The target is 5-carboxymethyl-2-hydroxymuconate isomerase from Actinomycetes, possibly a single domain of it: MPQITVEYSAELNEAFDRRAFALALHQTLSPLVSSDVAAFKTRFRQIEESVIGDGSPAAMIHVRVGLLSGRPVALKQEVGRVSIGLVREHLKPVEGLPTQLTLEVHDLDREQYQKIVV

The starting design is a 91-residue minibinder: SLSTFNYFYRAIAFLTNRYIEYLNAGDTEGASIVRAIAEYYLEEAKKEPPSPATELFIRAFEQLIKDIDEGKATQELKDLVEEARKLFGDN

Backbone model:
Amino acid sequence: MPQITVEYSAELNEAFDRRAFALALHQTLSPLVSSDVAAFKTRFRQIEESVIGDGSPAAMIHVRVGLLSGRPVALKQEVGRVSIGLVREHLKPVEGLPTQLTLEVHDLDREQYQKIVV
Amino acid sequence: SLSTFNYFYRAIAFLTNRYIEYLNAGDTEGASIVRAIAEYYLEEAKKEPPSPATELFIRAFEQLIKDIDEGKATQELKDLVEEARKLFGDN
Repeated sequence: MPQITVEYSAELNEAFDRRAFALALHQTLSPLVSSDVAAFKTRFRQIEESVIGDGSPAAMIHVRVGLLSGRPVALKQEVGRVSIGLVREHLKPVEGLPTQLTLEVHDLDREQYQKIVV
Repeated sequence: SLSTFNYFYRAIAFLTNRYIEYLNAGDTEGASIVRAIAEYYLEEAKKEPPSPATELFIRAFEQLIKDIDEGKATQELKDLVEEARKLFGDN
């Protein structure tokens, strides 16, 4: 059920180990949110152009973590803290390119969520 | 999916590990977040019918909260988590 979307600046294509991040994220979050690893889906979207702040050269990674509703706020806060830490751990610094890492957790409507495996 | 008591075991094991990391790093915000999650699981455990298993998890979550409030990682907490692992762990 966890639906994870990662947007990242093109300049980070070589610096951000996306596959290793996703596998680590799934393993780490599985016990915290009580979801089997097989239920986690992470997709990556490369940002072709972005303007950050005053337009000075900068890069970004933004993560959206969708979880089925009904979890307490503190649990979602811990998901956020753990997950942003994993982003940092899988990103090599790029000299001269300040990089902003952001993340948010949102609810998926539990009563309207559908899944089929074929 | 997991049995109710295996679910509680996974929770107490994960939370205890996260707390110890936050304690060692001096991360009081992280410890406070773990405390709030432990309170949630304590209330969930209290909703279960009375049984030795239910009482074990109530004691475990209460001990974690107490350790957090005292800024300690006690042997009592470690022993409760190990007892839960032996009875309801994945192996």

The site combines two stretches of the target. One runs from T28 to D36, passing from helix into loop, and the other is a mostly helical stretch from G70 to V82 that includes the charged residues E78 and R81. The binder faces them with helix 1, helix 2 and the loop between. Every ranking comes from a prediction of the interface, so structures and outcomes alike are computed, not measured. Each variant makes substitutions in the current lead, the best binder so far, and is compared with it.

D27E ranks worse than the starting design. In the binder's loop, D27 forms a salt bridge with target R81, and with glutamate there the binder has no reliably predicted position. The charge is unchanged, so the extra methylene group may put the carboxylate in a less useful place.

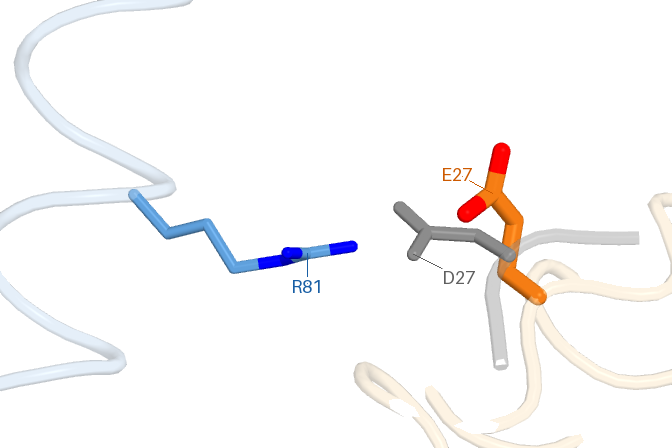
D27E beside target R81, with the old side chain in gray, the new one in orange and the target in blue. In every panel, a dashed line is a polar contact in that particular model; some don't hold up in repeat predictions, and the text doesn't count them.

Y40F leaves the ranking about where it was and is not kept. On helix 2, Y40 rests against target P72, as does the phenylalanine, while binder I33 picks up a contact with target A74. The ring appears to do the work here, with little help from the hydroxyl.

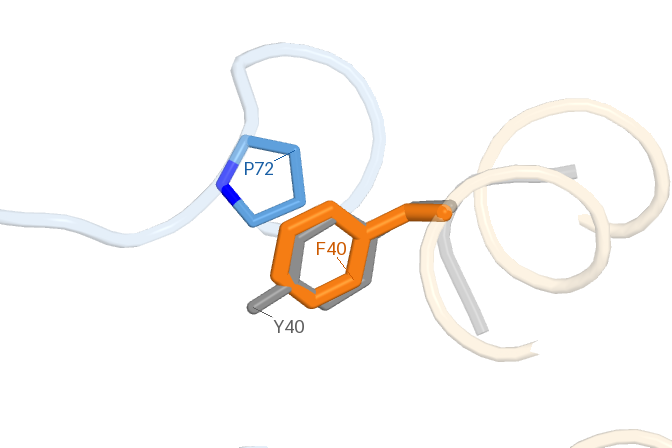
Y40F shown with target P72.

With Y7T, the design again ranks about the same, so the start remains the current lead. Y7 on helix 1 lies against target S34, which the shorter threonine only grazes. That aromatic contact seems to contribute little.

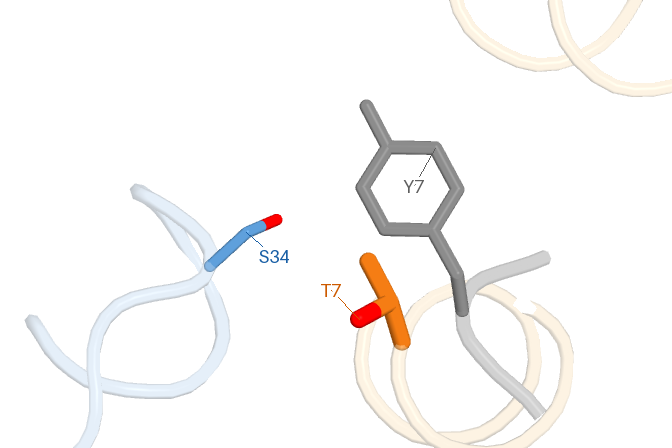
Y7T shown with target S34.

Y22W ranks worse. The helix 1 tyrosine both lies against target E78 and hydrogen-bonds to it, whereas the tryptophan variant cannot be placed with confidence. An indole is larger and holds its donor at a different angle, so it probably cannot reproduce this fit.

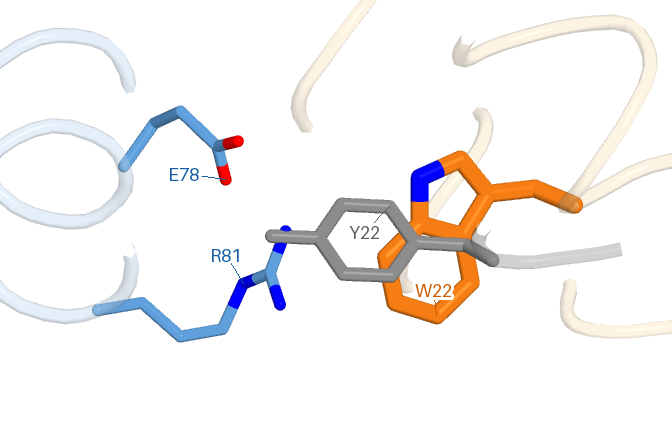
Y22W near target E78 and R81.

Y7N ranks better and becomes the current lead. Asparagine gives up the ring's packing and merely brushes target S34. The gains appear elsewhere: binder R10 meets target P31, binder R18 meets target V82, and binder Y22 hydrogen-bonds to target R81. The binder may settle a little differently, but threonine also removes the ring without benefit, and the local contacts do not explain the difference.

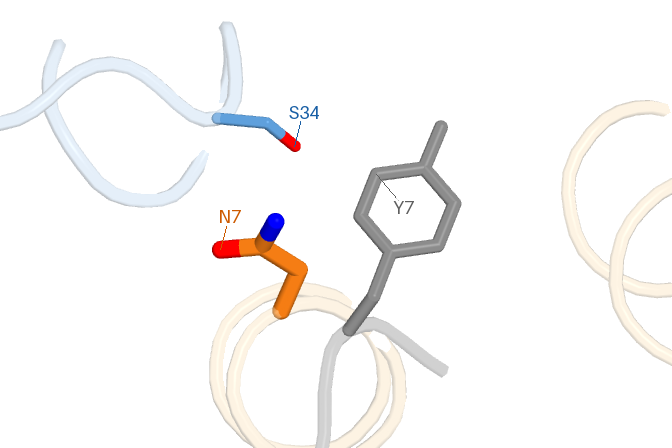
Y7N shown with target S34.

The double substitution R10I/D27Q ranks far worse. In the current lead, R10 on helix 1 hydrogen-bonds to target S30 and leans on target P31, while D27 pairs with target R81. The variant yields no dependable model of the complex. Isoleucine has no side-chain donor and glutamine has no charge, so either change could be responsible.

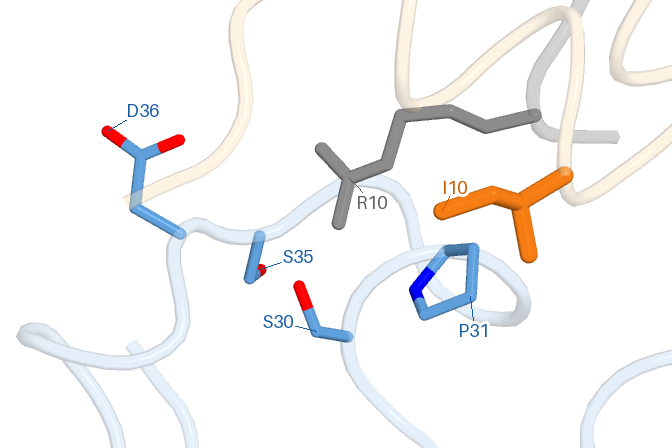
R10I among target S30, P31, S35 and D36.

R18Y ranks worse than the current lead. From helix 1, R18 makes a salt bridge with target E78 and lies against target V82; with tyrosine, the binder's placement becomes uncertain. Losing the positive charge opposite the glutamate is a plausible cause.

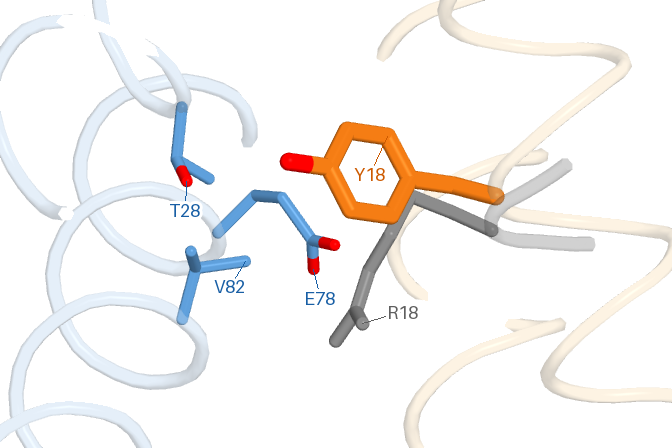
R18Y near target T28, E78 and V82.

Y41F ranks far better and joins Y7N in the current lead. Y41 on helix 2 hydrogen-bonds to target S34 and the backbone of target L32, whereas phenylalanine makes only light contact with those residues and target L75. Packing grows elsewhere, between binder R10 and target S30, binder I37 and target L32, and binder Y40 and target L75. A hydroxyl in an interface needs room and must shed water, and here those costs may outweigh its hydrogen bonds.

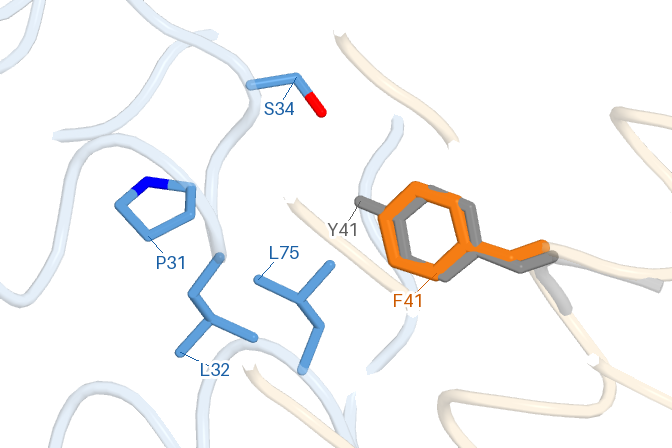
Y41F among target P31, L32, S34 and L75.

A11P ranks about level and is not carried forward. A11 on helix 1 just reaches target P31, and proline skims both target P31 and S34. A backbone hydrogen bond appears between binder N6 and target S34, but the packing just gained by binder I37 and Y40 disappears. These changes may offset each other, and proline's usual tendency to disturb helices brings no evident penalty.

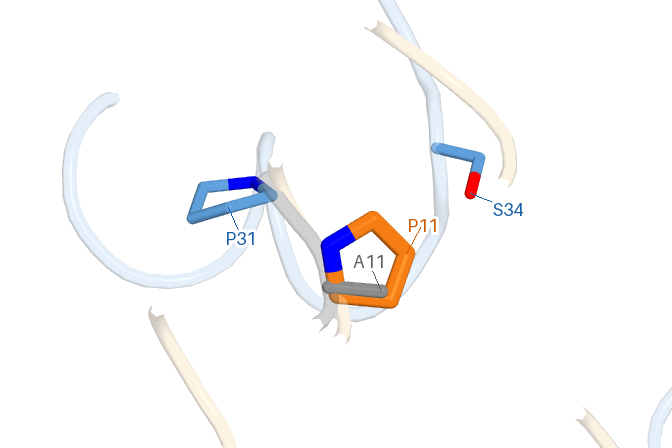
A11P beside target P31 and S34.

With R10L, the design ranks far worse. Leucine still sits against target P31 but loses arginine's hydrogen bond and packing with target S30. Binder F14 also loses contact with target T28, and binder R18 with target V82. This suggests that arginine's reach and polar tip help seat helix 1, and that R10I could account for much of the earlier R10I/D27Q result.

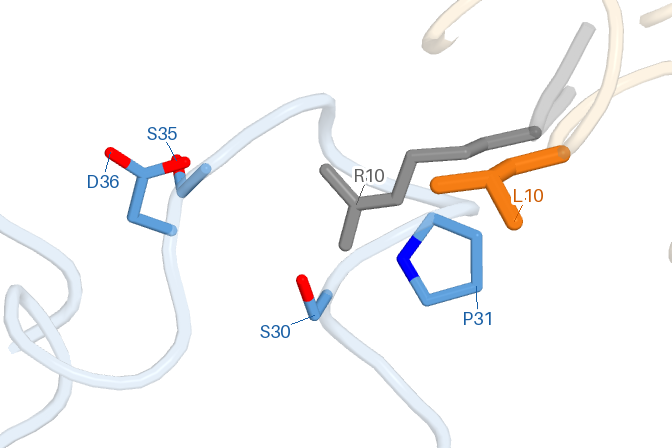
R10L among target S30, P31, S35 and D36.

G30E/A36G also ranks far worse. Both positions are on helix 2, where G30 lightly contacts target R81 and A36 lightly contacts target A74, and the variant has no trustworthy docked arrangement. Glutamate may crowd a spot where glycine leaves room, or the new glycine may loosen the helix. The two effects cannot be separated here.

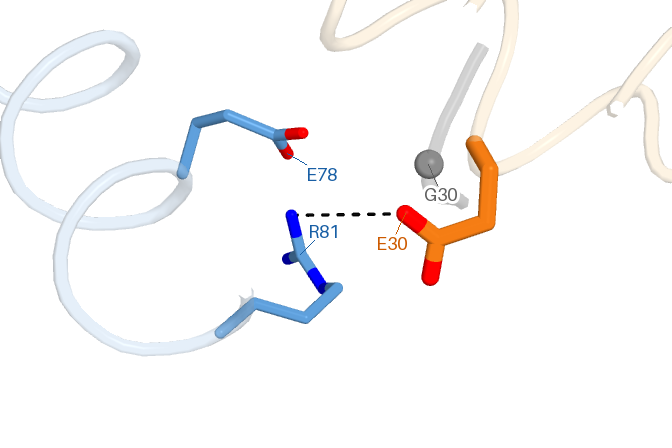
G30E near target E78 and R81.

V34I ranks better and is added to the current lead. Binder V34, on helix 2, has no consistent contact with the target, but isoleucine reaches target E78 and packs against it. A glutamate has a nonpolar stem beneath its charge, and the added carbon probably fills a small gap beside it.

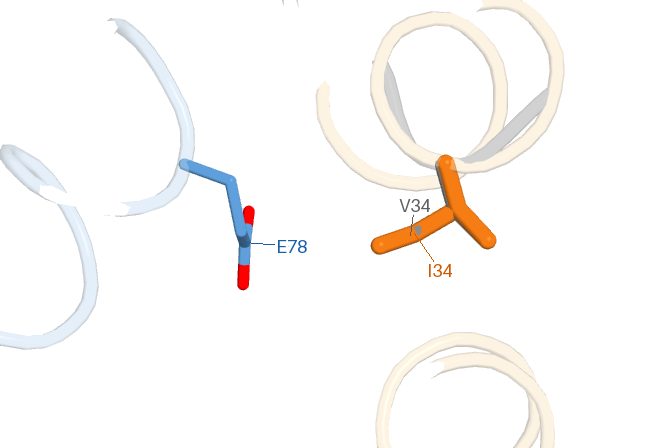
V34I shown with target E78.

R18I/E29W ranks far worse. In the current lead, R18 holds its salt bridge to target E78 and its contact with target V82, while E29 on helix 2 only grazes target R81. The prediction does not settle on a placement for the variant. Losing arginine is a likely contributor, given R18Y, although the bulky tryptophan may add a cost of its own.

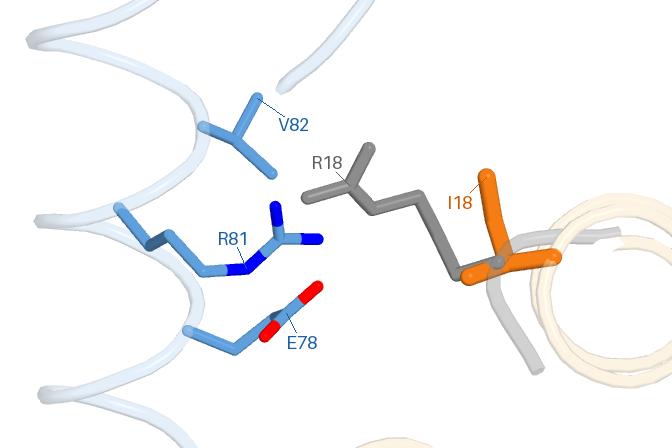
R18I near target E78, R81 and V82.

For N7T/A11V the ranking is essentially unchanged, and the current lead stays. Threonine, like asparagine, brushes target S34. Valine keeps alanine's faint contact with target P31 and adds another with target S34, while binder I37 loses its packing against target L32. Neither new side chain seems to engage the target enough to matter.

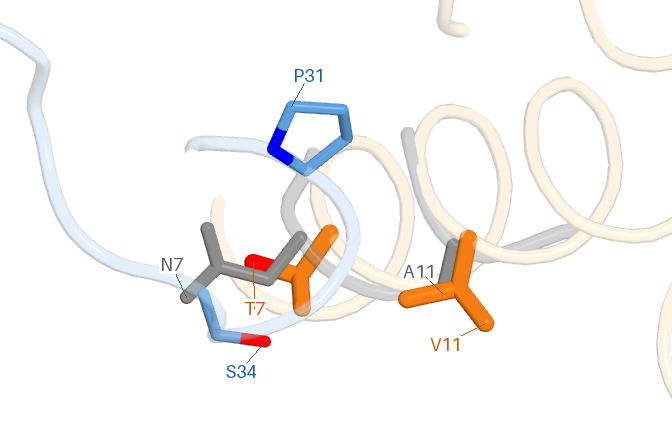
N7T/A11V beside target P31 and S34.

N7Q likewise ranks about the same and is set aside. The longer amide has the same marginal contact with target S34, which suggests that this position tolerates several neutral polar residues in the current lead.

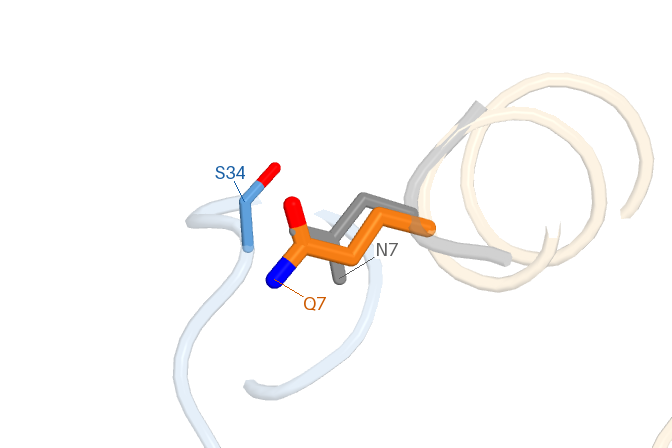
N7Q shown with target S34.

A11E ranks worse. Where alanine hardly meets target P31, glutamate forms a hydrogen bond to target S34, so the contacts alone do not explain the drop. One possibility is that partly burying a negative charge costs more than the bond returns.

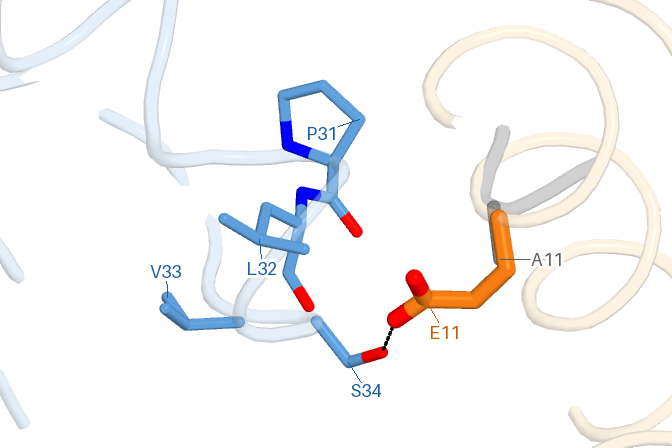
A11E among target P31, L32, V33 and S34.

A11N/F14Y ranks better and becomes the current lead. In place of alanine's slight contact, N11 hydrogen-bonds to target S34 and the backbone of target P31; unlike a carboxylate, an amide can donate as well as accept. One turn along helix 1, F14 lies against target T28, P31 and L32. Tyrosine keeps the latter two and reaches target E78 with both packing and a hydrogen bond. Binder R18 also gains packing against target E78, while binder I37 loses it against target L32. Both substitutions look useful, but neither is tested alone.

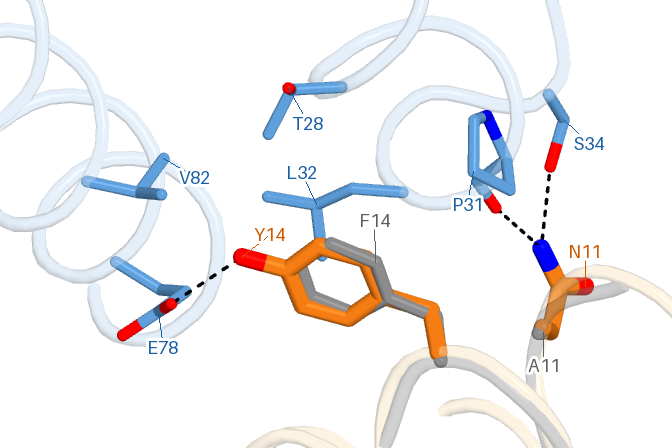
A11N/F14Y among target T28, P31, L32, S34, E78 and V82.

The best design overall carries Y7N/A11N/F14Y/V34I/Y41F, has a confidently predicted interface and ranks far better than the start: SLSTFNNFYRNIAYLTNRYIEYLNAGDTEGASIIRAIAEYFLEEAKKEPPSPATELFIRAFEQLIKDIDEGKATQELKDLVEEARKLFGDN

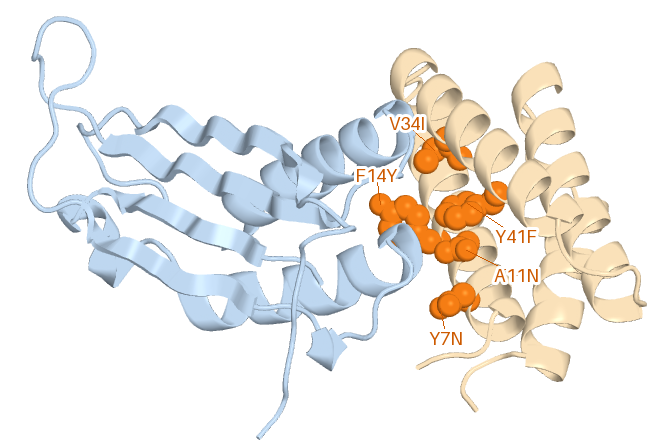
The final complex, with the target in pale blue, the binder in pale orange and the side chains that differ from the start as orange spheres.

The predictions favor a binder that surrounds target E78 and offers negative charge to target R81. Binder R18 supplies the salt bridge to the glutamate, Y14 and Y22 supply hydrogen bonds, and I33, I34 and I37 pack against it, while binder D27 and E29 pair with the arginine. Along target S30 to S34, the preferred design uses polar side chains that can donate hydrogen bonds, a long arginine at binder position 10 and a neutral amide at 11, with the ring at 14 covering target P31 and L32. Target P72, A74 and L75 take nonpolar surfaces: isoleucines at binder positions 33 and 37, tyrosine or phenylalanine at 40, and phenylalanine in preference to tyrosine at 41. Binder position 7 does well with a modest neutral polar residue.

The predictions disfavor exchanging binder R10 or R18 for hydrophobic or aromatic residues, lengthening D27 to glutamate, enlarging Y22 to tryptophan, placing a negative charge at 11, and combining G30E with A36G. A hydrogen bond is not enough by itself to earn a better rank against this target, as binder Y41 and E11 show, so each polar group is best judged together with the packing around it.